# Mutating a minibinder against MUG113

The target is the Meiotically Up-regulated Gene 113 (MUG113) protein from Rhodovulum.

Target sequence: MQSGRFQCTACGEGWATAQSNLYAIRMELPTGLKVVKLGFSRDPQSRLRHQLLLQPGIQAELLQTVPQPTRHTALCCEKALHRALKKSHPDAIIPHAHFQDWRSVKTEVYGIEIEPLILKRLNEIR

Starting binder: SSPAALAAADRRILRILLQMLLETMKISGASSEEMERLVREFRRGMAAEEYDALFDKLMREFDKLDGGDEDEDDEEEESSNN

All structures and binding outcomes here are computed predictions, not measurements.

## I to W at position 13

In the binder's first helix, I13 nestles against target F6, C77 and I125. Tryptophan is expected to hurt relative to the starting design, which remains the reference. The candidate has no reliable pose; the double ring may be too bulky for this hydrophobic patch.

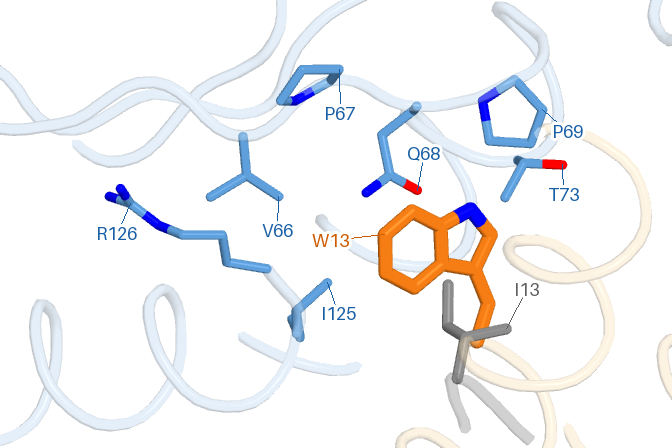
I to W at position 13 near target P69, T73 and I125, with the old side chain gray, the new one orange and target residues blue. Dashes in these pictures mark polar contacts in a single prediction; a bond that most other predictions lack is treated as absent in the text.

## L to M at position 6, A to D at 7, D to E at 66, E to M at 77

Binder L6 and A7 graze the target's N-terminus, D66 in the third helix salt-bridges target R83, and binder E77 in the tail loop lacks a steady partner. Together, the mutations are expected to hurt. Placement is uncertain, though a longer acid at 66 might suit the bridge less well.

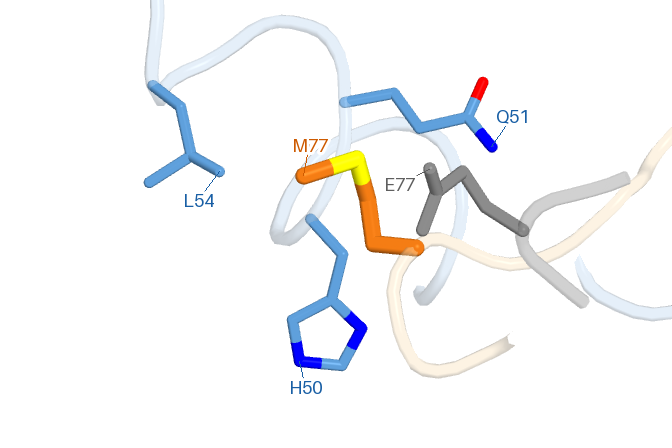
E to M at position 77, with target H50, Q51 and L54.

## F to H at position 55, F to E at 62, D to E at 71, D to N at 74

On the binder's third helix, F55 rests against target F6, H72, T73 and C76, and F62 against target A80. The two tail aspartates skim target K79 and F40. This candidate is expected to hurt badly, and no dependable pose emerges. Polar replacements for the phenylalanines plausibly sacrifice hydrophobic packing.

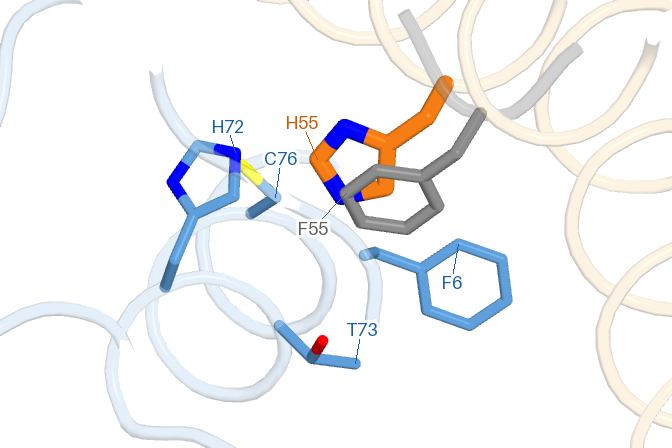
F to H at position 55, overlaid on the reference pose beside target F6, H72, T73 and C76.

## R to S at position 12, E to K at 23, Y to R at 51, E to N at 76

Binder R12 hydrogen-bonds to the backbone of target E124 and R126, while binder E23 pairs with target R121. Binder Y51 brushes target F6, and binder E76 has no lasting contact. The set is expected to hurt, leaving the pose unresolved. Serine may fall short of the backbone, and lysine may repel target R121.

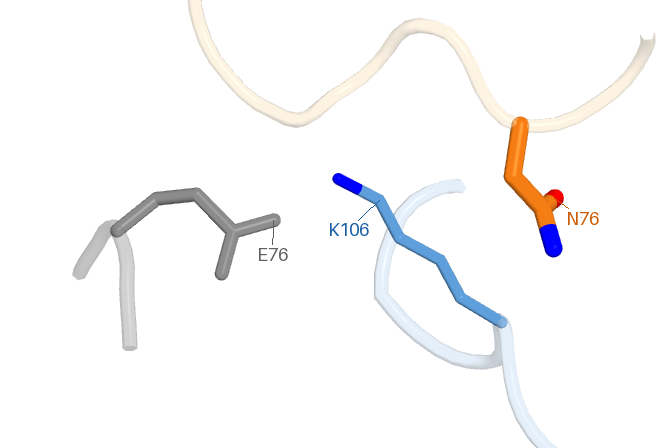
E to N at position 76, overlaid on the reference pose near target K106.

## D to L at position 10, F to Y at 55 and 62, D to V at 74

Binder D10 hydrogen-bonds to target G4's backbone and touches target F6. The phenylalanines lie along the target helix carrying C76 and A80, and binder D74 grazes target F40. These mutations are expected to hurt. Without a trustworthy pose, burying tyrosine hydroxyls is only one possible cost.

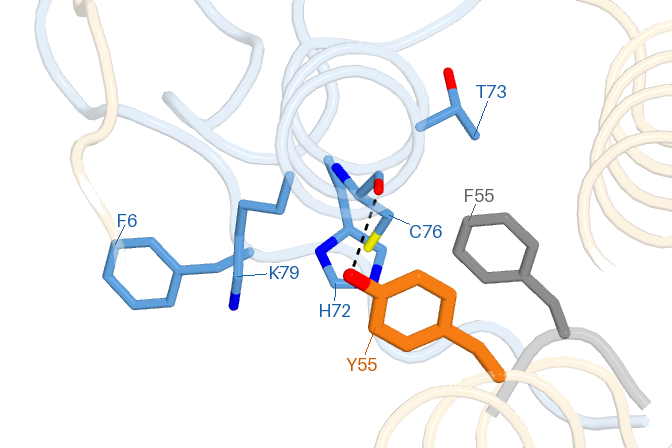
F to Y at position 55, with target H72, T73, C76 and K79.

## E to N at position 23, E to I at 72, D to M at 74, N to M at 81

Binder E23 bridges to target R121. In the tail, E72 skims target K106 and T107, D74 skims target F40, and N81 has no regular partner. The combination is expected to hurt greatly. Its contacts are uncertain, but removing acids near basic target residues may weaken predicted binding.

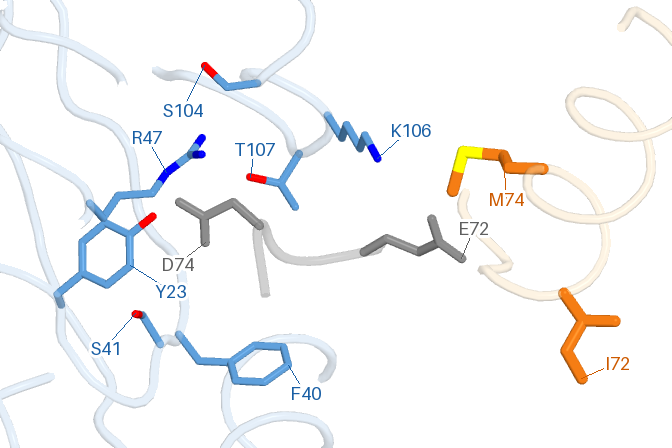
D to M at position 74 and E to I at 72, overlaid on the reference pose near target F40, K106 and T107.

## I to L at position 27, Y to E at 51, D to E at 74, E to D at 78

Binder I27 leans on target S88, and binder E78 hydrogen-bonds to target R42's backbone. Positions 51 and 74 lightly touch target F6 and F40, respectively. Though mostly conservative, the mutations are expected to hurt. No settled pose is available to explain why.

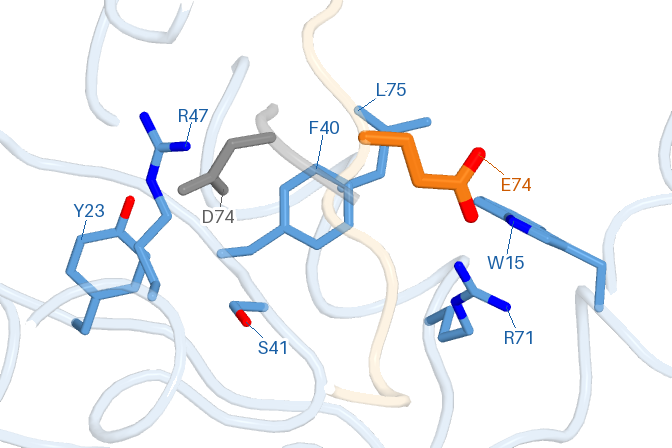
D to E at position 74, overlaid on the reference pose near target Y23, F40 and R47.

## I to N at position 13

This mutation replaces the binder isoleucine lying against target F6, C77 and I125. Asparagine is expected to hurt, and yields no reliable pose. Taken with tryptophan, that suggests a preference for a medium-sized, nonpolar side chain.

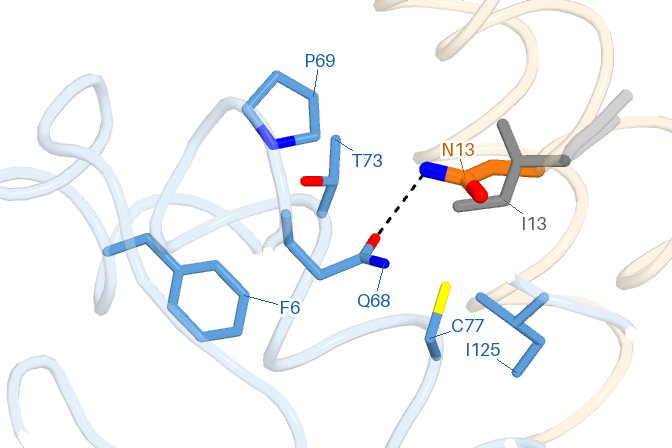
I to N at position 13, with target F6, C77 and I125.

## L to W at position 14, D to Y at 63 and 74, E to T at 72

Binder L14 contacts target F6, binder D63 salt-bridges target R83, and the two tail acids make glancing contacts. This candidate is expected to hurt severely and cannot be placed with confidence. Crowding at 14 and a lost bridge at 63 could both contribute.

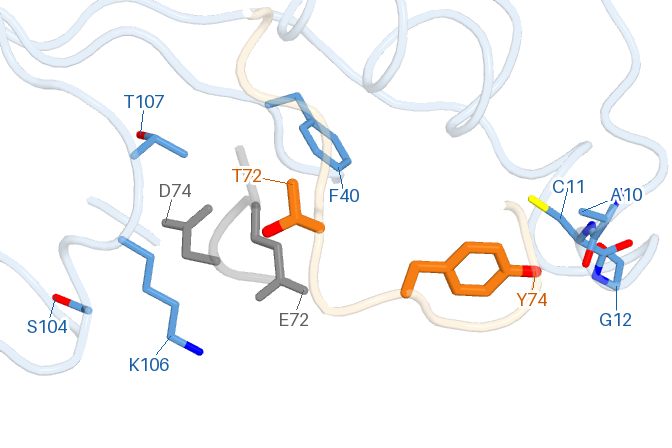
D to Y at position 74 and E to T at 72, overlaid on the reference pose near target F40, K106 and T107.

## L to Y at position 6

Early in the first helix, binder L6 just reaches target S3 and G4. Tyrosine is expected to make little difference and is not kept. It lies against target R5, apparently a contact of little value.

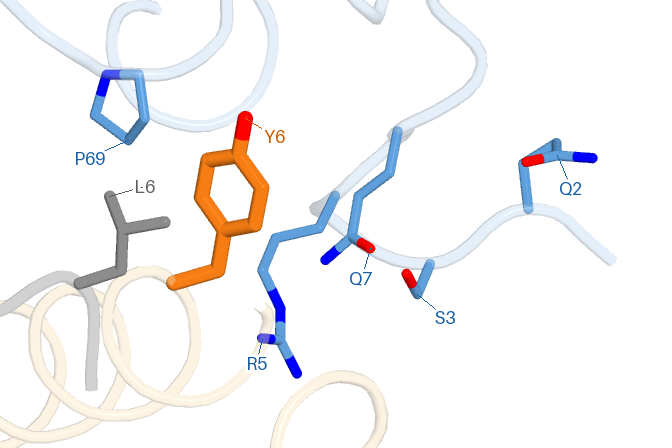
L to Y at position 6, with target S3, R5 and P69.

## D to N at position 71

Binder D71 grazes target K79 from the tail. Removing its charge is expected to be about neutral, so the reference stands. The pose shifts, with asparagine brushing target E108 and binder D52 meeting target F6. This charge seems dispensable here.

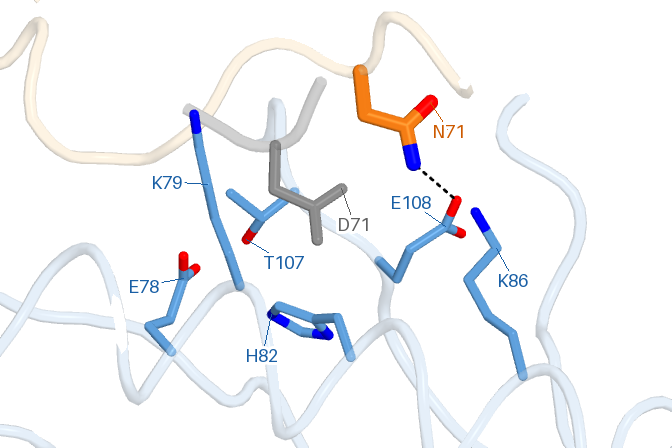
D to N at position 71, with target K79 and E108.

## D to M at position 52

In the third helix, binder D52 makes only faint contact with target R5, F6 and Q7. Methionine is expected to help greatly, and this candidate becomes the reference.

The new side chain settles against target H72. Elsewhere, binder M20 gains packing with target A84, and binder D66 and D69 form salt bridges to target K86. A flexible, uncharged chain probably covers the histidine ring better than a short acid that prefers water, helping the helices seat.

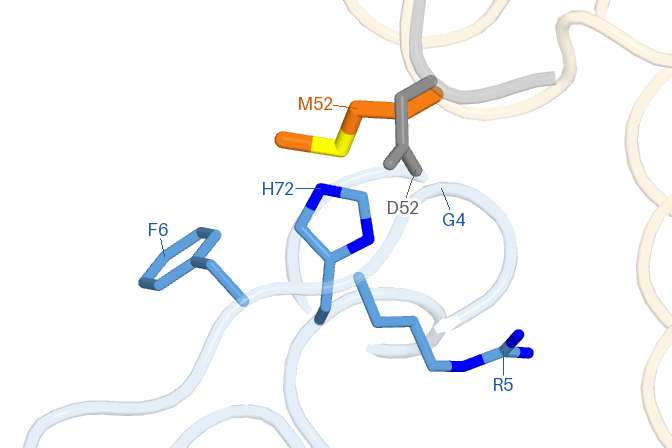
D to M at position 52 near target F6 and H72, with the old binder overlaid on the new pose.

## S to E at position 80

Near the binder's end, S80 has no consistent target contact. Glutamate is expected to neither help nor hurt, and is dropped. In a shifted pose it only grazes target R47, probably too lightly to matter.

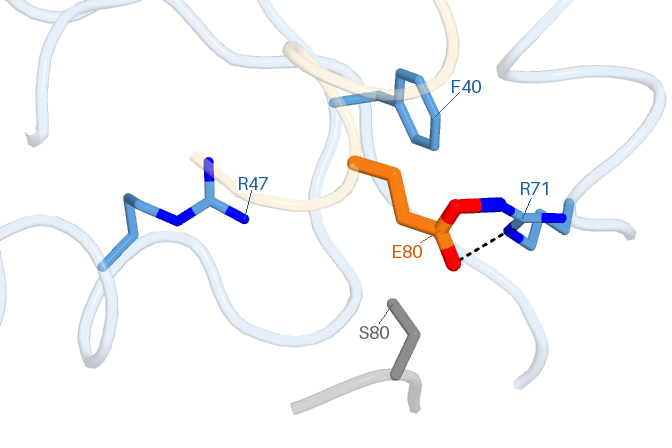
S to E at position 80 near target F40, R47 and R71, with the old binder overlaid on the new pose.

## R to E at position 12, T to Y at 24, D to L at 73, E to W at 78

Binder R12 hydrogen-bonds to the target's C-terminal backbone, and binder T24 rests on target K87. In the tail, D73 sits near the like-charged target E78, while the binder's own E78 bridges to target R42. The mutations are expected to hurt substantially, with no clear pose. Glutamate cannot replace arginine as a hydrogen-bond donor, which is one plausible cause.

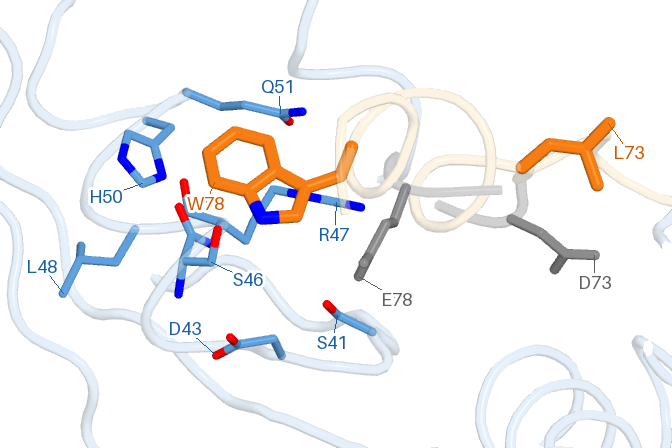
E to W at position 78 and D to L at 73, overlaid on the reference pose near target D43, R47 and H50.

## D to Q at position 10, M to R at 52, D to E at 73, S to E at 79

In the reference, binder D10 brushes target T73 and binder M52 covers target H72. Binder D73 lies near target E78, and binder S79 lacks a stable partner. This set is expected to help, and all four mutations enter the reference.

Binder R52 keeps the packing against target H72 and adds a hydrogen bond to it. Binder Q10 has no steady contact, while the new glutamates only skim the target. As the pose shifts, binder I13 meets target P69 and binder D71 bridges to target R83. Binder D69 loses its bridge to target K86 but escapes the like-charged target E108, and binder D74 loses a hydrogen bond to target Y23. Arginine's long stem and polar tip may explain the gain, but no mutation is isolated.

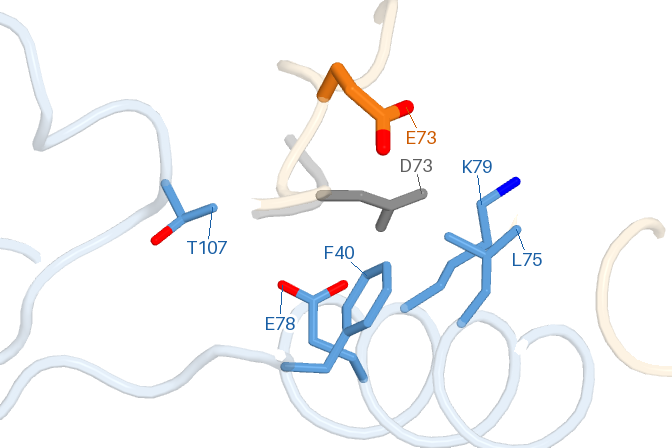
D to E at position 73, with target E78, K79 and T107.

## E to D at position 78

Binder E78 now lightly touches target S41, R42 and D43. Shortening it is expected to change little, so the reference stays. Aspartate grazes target R47, and the bridge from binder D71 to target R83 disappears, suggesting that this tail contact is not essential.

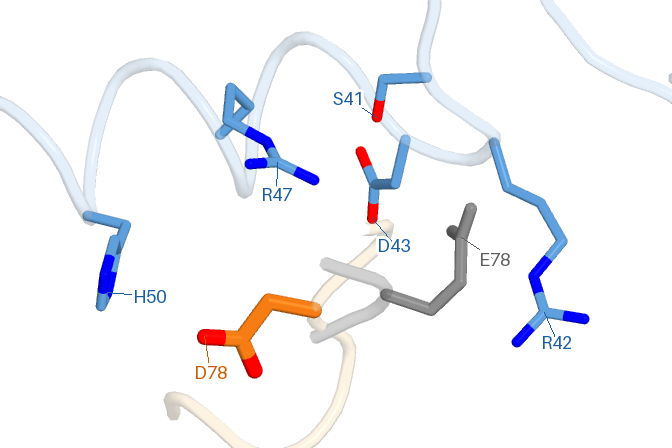
E to D at position 78, with target R42, D43 and R47.

## What the predictions favor against MUG113

The best design carries D to Q at position 10, D to R at 52, D to E at 73 and S to E at 79. Together these are expected to help greatly over the start, and the predicted interface is confident.

Final binder: SSPAALAAAQRRILRILLQMLLETMKISGASSEEMERLVREFRRGMAAEEYRALFDKLMREFDKLDGGDEDEEDEEEEESNN

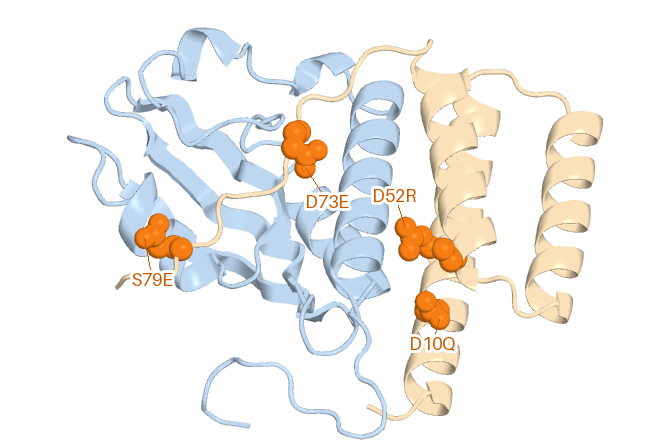
The final complex, with the target pale blue, the binder pale orange and side chains that differ from the start as orange spheres.

The predictions favor a hydrophobic face spanning two binder helices. I13, I16, L17 and M20 on the first, with F55, M59 and F62 on the third, cover target P69, C76, C77, A80, L81, A84 and I125. The clearest gain comes at binder position 52, from a long side chain that packs against target H72: methionine helps alone, and arginine works within a larger set.

Around that face, the favored design uses binder R12 to hydrogen-bond to the target's C-terminal backbone. Binder acids meet target bases: E23 pairs with target R121, and D63 and D66 with the target's K79, R83 and K86 cluster.

The predictions disfavor very bulky or polar residues at position 13. Less certainly, since those mutations come in groups, they disfavor replacing the phenylalanines at 55 and 62 or removing the charged anchors. The single mutations tried in the acidic tail make little predicted difference.